The target is CzrA, an HTH-type transcriptional repressor from Arachnia, shown with a sequence that may cover only one domain: MDGVPAARISDYEPVSALFKALANPVRAAIVHLLSDRERTVGQLVEALGLPQPLVSQHLRVLRGALMVATRRQGQEIWYSVCDQHVAHILGDAMKHTQEGKHDHDH

The starting binder is an antibody Fv: VH: QVQLQQSDAELVKPGASVKISCKASGYTDRIYTIHWVKQKPEQGLEWIGYIFPGIGLTKYNEKFKGKATLTADKSSSTAYMQLNSLTSEDSAVYFCKMGIGYYWGQGTTLTVSS VL: DIVMTQSQKFMSTSLGNRVSVTCKASQNVKSNLAWFQQKPGQSPKTLIYSADRRNSGVPDRFTGSGSGTDFTLTINNVQSEDLAEYFCQQYYGYSFTFGGGTKLEIK

The predicted pose of the binder on its target:
Amino acid sequence: MDGVPAARISDYEPVSALFKALANPVRAAIVHLLSDRERTVGQLVEALGLPQPLVSQHLRVLRGALMVATRRQGQEIWYSVCDQHVAHILGDAMKHTQEGKHDHDH
Amino acid sequence: QVQLQQSDAELVKPGASVKISCKASGYTDRIYTIHWVKQKPEQGLEWIGYIFPGIGLTKYNEKFKGKATLTADKSSSTAYMQLNSLTSEDSAVYFCKMGIGYYWGQGTTLTVSS
Amino acid sequence: DIVMTQSQKFMSTSLGNRVSVTCKASQNVKSNLAWFQQKPGQSPKTLIYSADRRNSGVPDRFTGSGSGTDFTLTINNVQSEDLAEYFCQQYYGYSFTFGGGTKLEIK
């Protein structure tokens, strides 16, 4: 039974969905803001200066992609990253792109 | 301390174009939008649009589509607004502000002489 | 676009009085409303955000209230330096529209 298992494209679909959710700069910014603490939609709007329906729309995409979680406290909904893996993936991606800033030497 | 420093006043002829700058200091590593606001003499404030620097996401007040073009240079933390086909109606003070207005630039006076 | 209406263009008051500046939105903007103060020849300064939260360094005599469509900026114990124009702006919709402004004069 020790043959190499056939690679299945479906094994990569969850990872693909994660990166599709981050393929929007506004969503990446939202995840970044949520990496150090939970925030309400209003607090995200304050930090970004973007329309609330736009921010809410992106939060729905992120939640559907299982990148953010919610908790209710009174009439407020608080958003957070689902786990620190999400924060680390974004952090590593940002570091990688910042290394490209030094490519002006080529 | 965050500061938004705008470029100097401009005196230009009708039909010309002008590019106004807004340089942010103290927030170069933070997530923000830059909004632009028009104020004609003795009149109120009018929202022009915003840009999310670095990613180039823009939104314009429909009134200013075709008149204003917003750009940014992330390496210098500077946002720009270009105004085209200038007329006397474009004579105003133009402000930049960060996000919902936590910080405002000092304003740039544009005078379009006929 | 969401229309912001400040029904009074001018208000006069005396030192020490209480004055209220009103702002009405044509649609529900939740609490996504800011108040700005602009003195002659100066850029606007943010007084209030989120309808009722004072910006850093703003005196306690400035208070914001309201939500949805009806908003009020209240200035208690008016001081001479409060001579200015006051604007509201909503930041809920896709266009961040301003009210027409209210000029406060001190008699």

The site spans a helical stretch of the target from Pro25 to Leu33 and a second segment from Val45 to Leu54, where a short loop of Gly49, Leu50 and Pro51 connects two helices. Much of it is hydrophobic, with Glu46, Gln52 and exposed backbone offering polar partners. Residues are numbered sequentially along each chain, not by an antibody numbering scheme. None of these antibodies has been made or tested, and every structure and binding effect is computed.

Problem: What happens when light-chain tyrosine 91 goes to arginine and light-chain tyrosine 94 to phenylalanine?

Solution: Predicted binding is greatly reduced. In the starting design, Tyr91 rests against target Val45, and Tyr94 against target Pro51 and Pro53. The variant has no reliable pose to inspect. A charge beside valine is a plausible problem, but the lost hydroxyl at 94 could also matter.

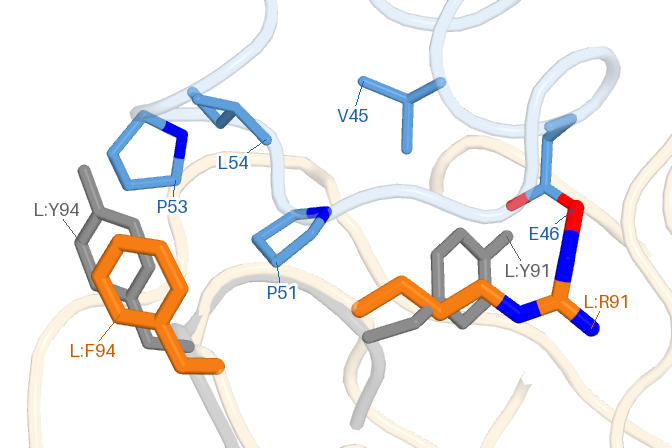
Light-chain tyrosine 91 to arginine and tyrosine 94 to phenylalanine near target Val45, Pro51 and Pro53, with old side chains gray, new ones orange and target residues blue. These views use one predicted model apiece and draw its polar contacts as dashes; the text goes by what most predictions agree on, which may be fewer bonds.

Problem: How does the design respond to heavy-chain isoleucine 31 to tyrosine, in CDR-H1?

Solution: It comes out ahead in the prediction and becomes the best design so far. Isoleucine lies against target Ala29, His32 and Leu33, whereas tyrosine makes no consistent contact, so the contacts do not explain the gain.

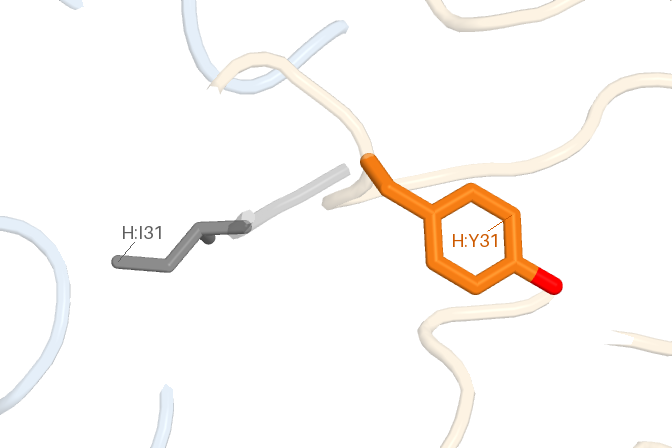
Heavy-chain isoleucine 31 to tyrosine, with the old binder overlaid on the new pose and no target residue near enough to draw.

Problem: What follows from two CDR-H3 mutations, heavy-chain glycine 99 to asparagine and tyrosine 102 to arginine?

Solution: Computed binding goes up, and both mutations are carried forward. Glycine only grazes target Gly49, while asparagine hydrogen-bonds to the backbone of target Ala47 and packs against Leu48 and Gly49. Arg102 gives up the tyrosine's bond to the target Glu46 backbone, and heavy-chain Tyr31 now reaches target Ala29. A small amide suits exposed backbone, though neither mutation can be credited alone.

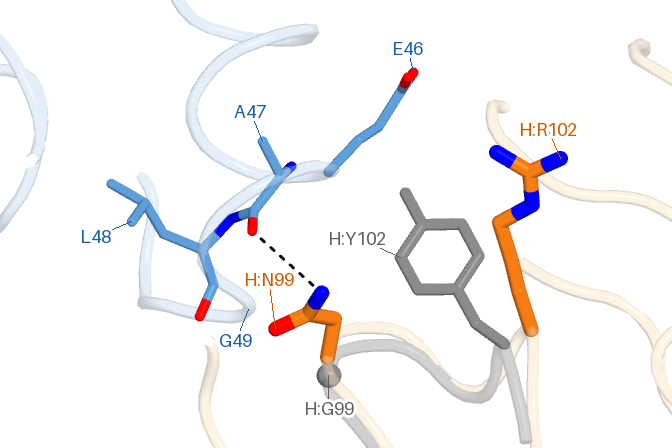
Heavy-chain glycine 99 to asparagine and tyrosine 102 to arginine, with target Glu46, Ala47, Leu48 and Gly49.

Problem: What does light-chain phenylalanine 96 to tryptophan do in CDR-L3?

Solution: Predicted binding is essentially unchanged, and the mutation is not kept. Phenylalanine covers target Gly49, Leu50 and Pro51, but tryptophan touches only Gly49. Heavy-chain Ile100 gains target Val45 as heavy-chain Phe52 loses target Val26. Broad coverage of the loop from position 96 appears dispensable.

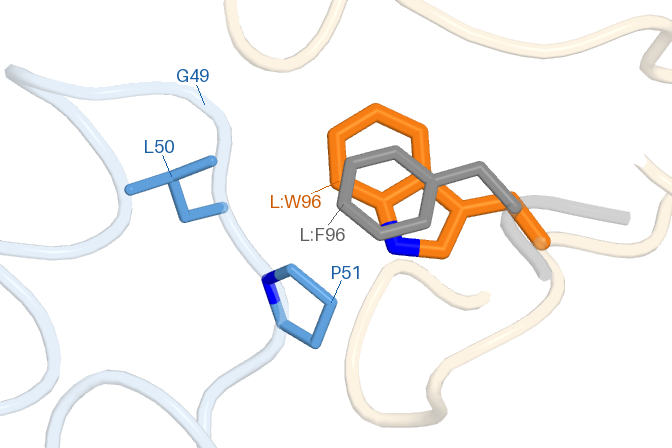
Light-chain phenylalanine 96 to tryptophan beside target Gly49, Leu50 and Pro51.

Problem: How does heavy-chain isoleucine 100 to leucine fare together with light-chain serine 50 to alanine?

Solution: The pair is predicted to bind worse. Leucine extends its packing from target Glu46 to Val45 and Gly49, but alanine cannot keep the serine's hydrogen bond to Glu46. Light-chain Tyr92 also loses its backbone bond to target Gln52. The lost polar links may outweigh the added contacts, including new ones from CDR-H1 to target His32.

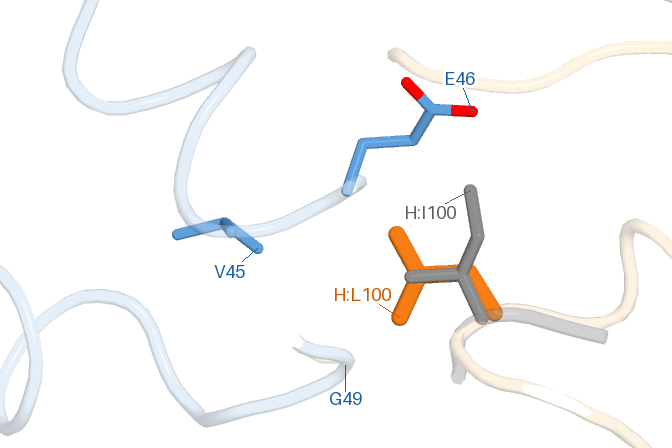
Heavy-chain isoleucine 100 to leucine, with target Val45, Glu46 and Gly49.

Problem: What about heavy-chain phenylalanine 52 to tyrosine, plus tyrosine 49 to arginine in the light-chain framework?

Solution: This variant comes out behind in the prediction. Phe52 packs against target Val26 and Leu50, while its replacement only brushes Pro25, Val26 and Ala29. Arg49 keeps the contact with target Glu46 and adds a salt bridge. Perhaps the hydroxyl at 52 suits the greasy patch poorly; the salt bridge does not rescue the pair.

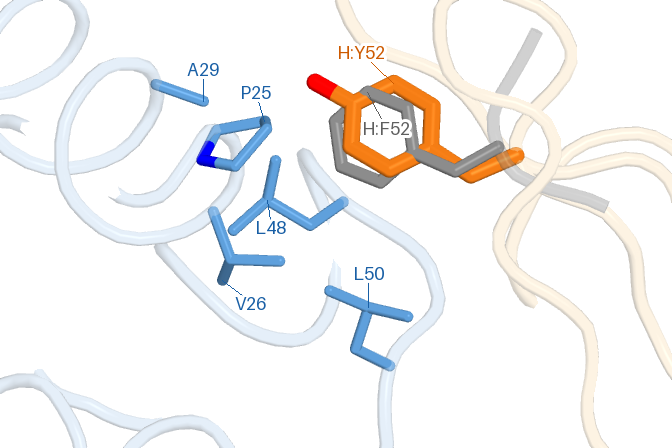
Heavy-chain phenylalanine 52 to tyrosine among target Pro25, Val26, Ala29, Leu48 and Leu50.

Problem: What is the effect of heavy-chain arginine 30 to aspartate?

Solution: Computed binding goes down. In the best design so far, this CDR-H1 arginine lies against target Met94 and Gln98 and hydrogen-bonds to the latter. The shorter aspartate holds neither. Its negative charge may also be unwelcome near target Asp103.

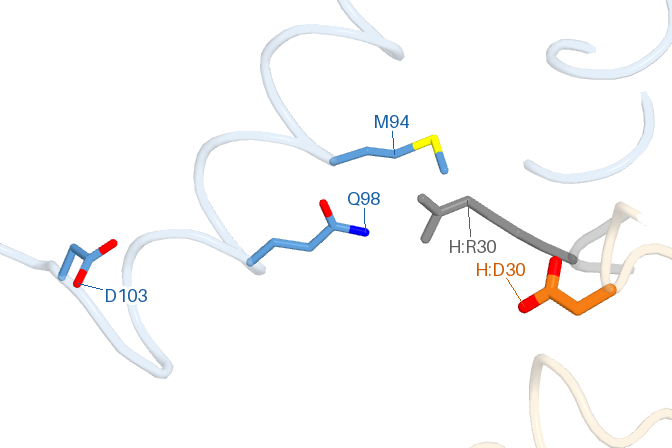
Heavy-chain arginine 30 to aspartate, with target Met94, Gln98 and Asp103.

Problem: Where does light-chain tyrosine 92 to serine leave the design?

Solution: This single mutation is predicted to diminish binding sharply. The CDR-L3 tyrosine packs against target Gln52 and Pro53 and makes a backbone-to-backbone hydrogen bond with Gln52. Serine barely reaches either residue, and the bond disappears. The ring probably both supplies packing and holds the backbone in position.

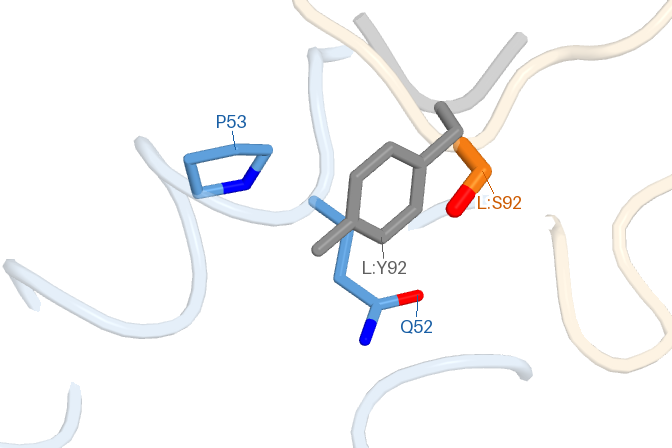
Light-chain tyrosine 92 to serine next to target Gln52 and Pro53.

Problem: What comes of heavy-chain asparagine 99 to phenylalanine with light-chain asparagine 32 to serine?

Solution: The variant is predicted to bind far worse, and no dependable pose emerges. Asn99 had bonded to the target Ala47 backbone, and Asn32 to target Gln52. Phenylalanine's side chain cannot make such a bond and serine may be too short, so either mutation could be responsible.

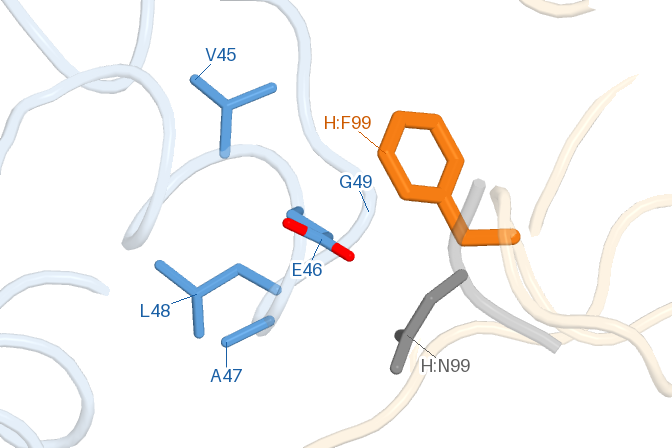
Heavy-chain asparagine 99 to phenylalanine, with target Val45 through Gly49.

Problem: How do heavy-chain tyrosine 31 to isoleucine and heavy-chain glycine 101 to proline work together?

Solution: Predicted binding falls steeply. Tyr31 has by now settled against target Ala29, His32 and Met94, and isoleucine trades Met94 for Leu33. Position 101 has no lasting contact in either form, and light-chain Tyr91 gains a hydrogen bond to target Glu46. These changes hardly explain the drop, although proline may restrict a CDR-H3 shape that glycine allows.

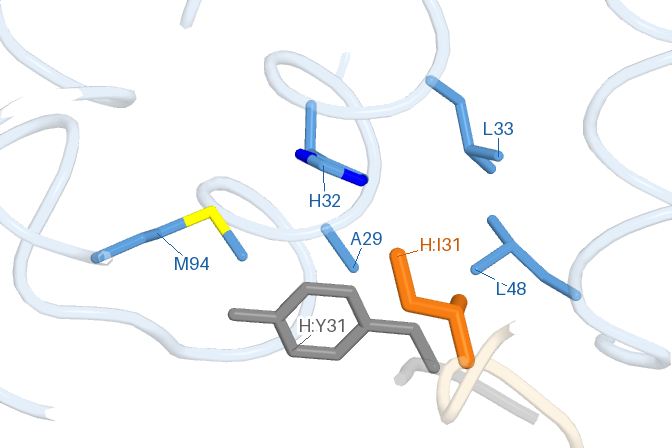
Heavy-chain tyrosine 31 to isoleucine, with target Ala29, His32, Leu33 and Met94.

Problem: What if heavy-chain arginine 102 to tyrosine is combined with light-chain phenylalanine 96 to tyrosine?

Solution: The combination comes out far behind in the prediction, without a trustworthy pose. Arg102 had no regular target contact, so any role it has may be indirect. At 96, a hydroxyl is added to the ring that faced target Gly49, Leu50 and Pro51. The two effects cannot be separated.

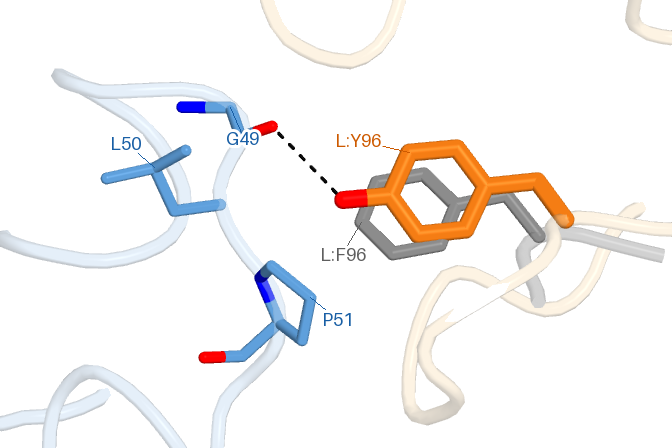
Light-chain phenylalanine 96 to tyrosine by target Gly49, Leu50 and Pro51.

Problem: What results from light-chain tyrosine 49 to threonine and light-chain phenylalanine 96 to leucine?

Solution: Predicted binding is reduced. Thr49 replaces ring packing on target Glu46 with a hydrogen bond, and light-chain Tyr91 bonds to Glu46 too. Leu96 loses touch with the target loop, and heavy-chain Phe52 with target Val26. Extra bonds to Glu46 may be a poor substitute for the ring at 49, though that mutation is not isolated.

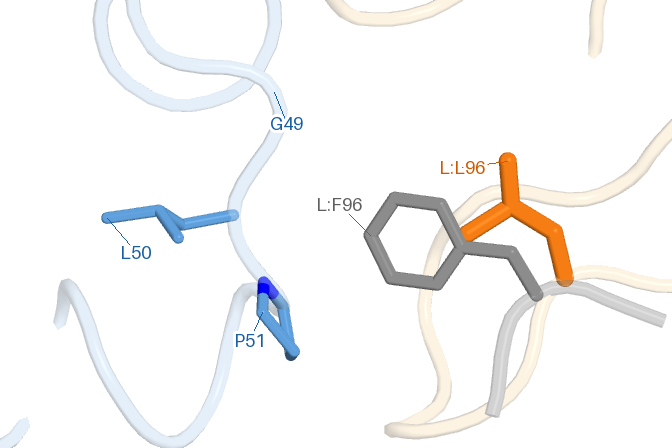
Light-chain phenylalanine 96 to leucine, with target Gly49, Leu50 and Pro51.

Problem: How does the interface take heavy-chain isoleucine 55 to lysine and heavy-chain isoleucine 100 to glutamine?

Solution: Computed binding goes down a long way. Lys55, in CDR-H2, abandons the isoleucine's contact with target Pro25. Gln100 still touches target Glu46, reaches Gly49 and bonds to the backbones of Val45 and Leu50. Burying a polar group costs it its water partners, so these bonds may not repay the loss of two hydrophobic side chains.

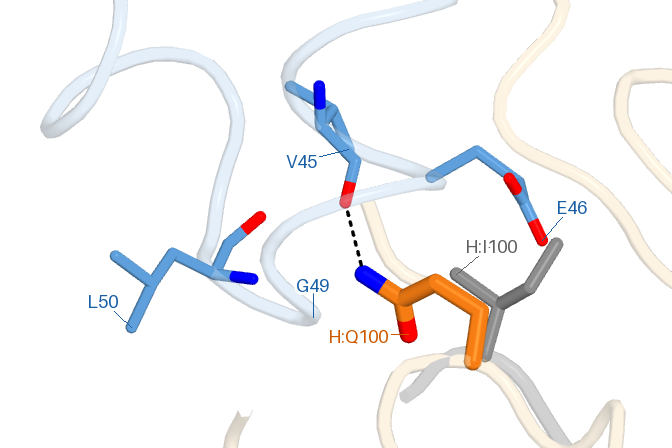
Heavy-chain isoleucine 100 to glutamine, with target Val45, Glu46, Gly49 and Leu50.

Problem: What happens with heavy-chain tyrosine 31 to isoleucine alongside light-chain phenylalanine 96 to glutamine?

Solution: Predicted binding is improved, making this the best design so far. Ile31 again packs against target Ala29, His32 and Leu33, while Gln96 has no stable target contact. Heavy-chain Ile100 gains target Val45, but heavy-chain Tyr50 and Phe52 lose target Pro51 and Val26, respectively. The contacts give no clear reason for the gain. It does suggest that heavy-chain Pro101 was the trouble in the earlier variant that restored Ile31.

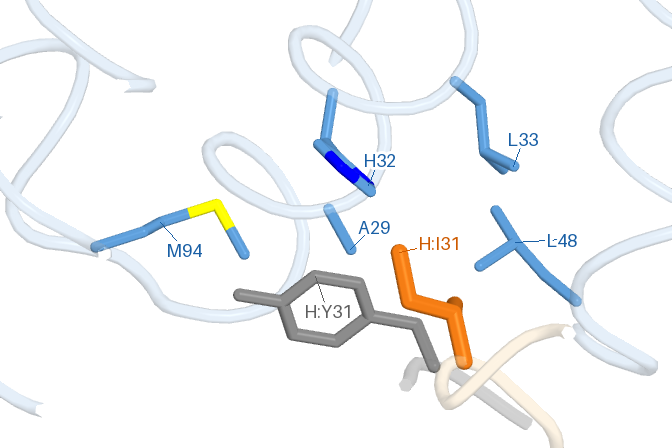
Heavy-chain tyrosine 31 to isoleucine, shown with target Ala29, His32, Leu33 and Met94.

Problem: What does heavy-chain isoleucine 100 to valine do?

Solution: Computed binding stays about level, so isoleucine remains. Both side chains pack against target Val45 and Glu46, suggesting that the smaller beta-branched residue covers what matters here.

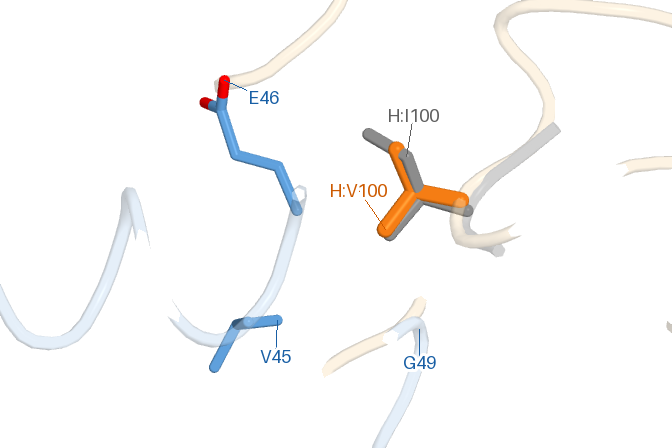
Heavy-chain isoleucine 100 to valine near target Val45, Glu46 and Gly49.

Problem: How about heavy-chain arginine 30 to threonine?

Solution: The prediction hardly moves, and arginine stays. In the current design Arg30 no longer holds the target, and neither does threonine. Unlike the earlier aspartate, this mutation removes no contact and adds no negative charge, which may explain the difference.

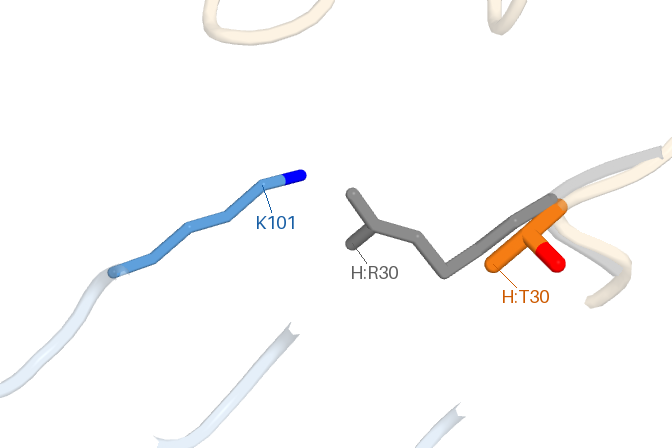
Heavy-chain arginine 30 to threonine, with target Lys101.

Problem: What follows from light-chain tyrosine 49 to asparagine and light-chain tyrosine 92 to isoleucine?

Solution: The variant is predicted to bind much worse. Asn49 still touches target Glu46, but Ile92 only skims Pro51, Gln52 and Pro53 and loses the backbone bond. Light-chain Tyr94 also slips off target Pro53, and heavy-chain Ile100 off target Val45. This echoes serine at 92 and suggests that hydrophobicity alone cannot replace that ring, though Asn49 may contribute.

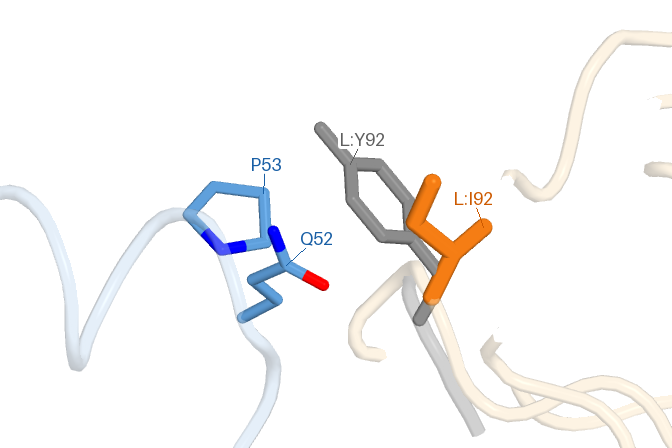
Light-chain tyrosine 92 to isoleucine beside target Gln52 and Pro53.

The best design overall carries heavy-chain glycine 99 to asparagine, heavy-chain tyrosine 102 to arginine and light-chain phenylalanine 96 to glutamine, with heavy-chain position 31 back at isoleucine. It is predicted to bind far better than the start, with a confidently modelled interface.

Its sequence is: VH: QVQLQQSDAELVKPGASVKISCKASGYTDRIYTIHWVKQKPEQGLEWIGYIFPGIGLTKYNEKFKGKATLTADKSSSTAYMQLNSLTSEDSAVYFCKMNIGRYWGQGTTLTVSS VL: DIVMTQSQKFMSTSLGNRVSVTCKASQNVKSNLAWFQQKPGQSPKTLIYSADRRNSGVPDRFTGSGSGTDFTLTINNVQSEDLAEYFCQQYYGYSQTFGGGTKLEIK

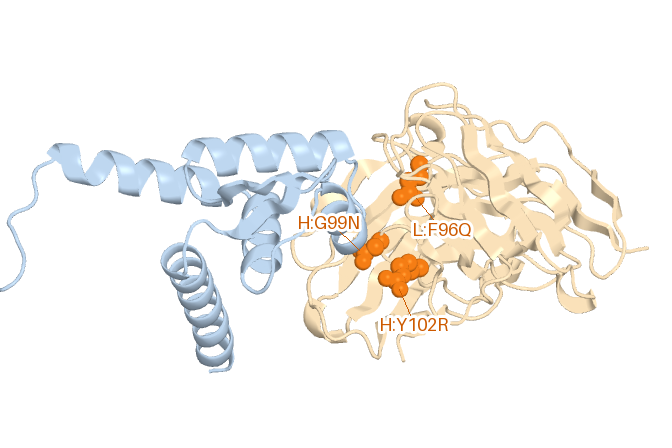
The final complex, with the target pale blue, the binder pale orange and side chains that differ from the start as orange spheres.

For this target, the predictions favor small polar side chains that meet the exposed backbone from Ala47 to Gly49, as heavy-chain Asn99, Thr33 and His35 do. Around them they favor hydrophobic cover: heavy-chain Ile31 on the target's Ala29 helix, Tyr50 and Phe52 on its two leucines at 50 and 48, Ile55 on its Pro25, and isoleucine or valine at 100 on its Val45 and Glu46.

On the light chain, the clearest preference is for Tyr92 against target Gln52 and Pro53. The favored design also keeps Tyr49, Tyr91 and Tyr94 for packing, and Asn32 and Ser50 for hydrogen bonds to target Gln52 and Glu46, although these were changed only in pairs. Light-chain position 96 need not touch the target.

The predictions argue against shrinking light-chain Tyr92 or placing aspartate at heavy-chain 30. More tentatively, they disfavor proline at heavy-chain 101 and trading hydrophobic packing for charged or polar side chains, even when a new hydrogen bond or salt bridge appears.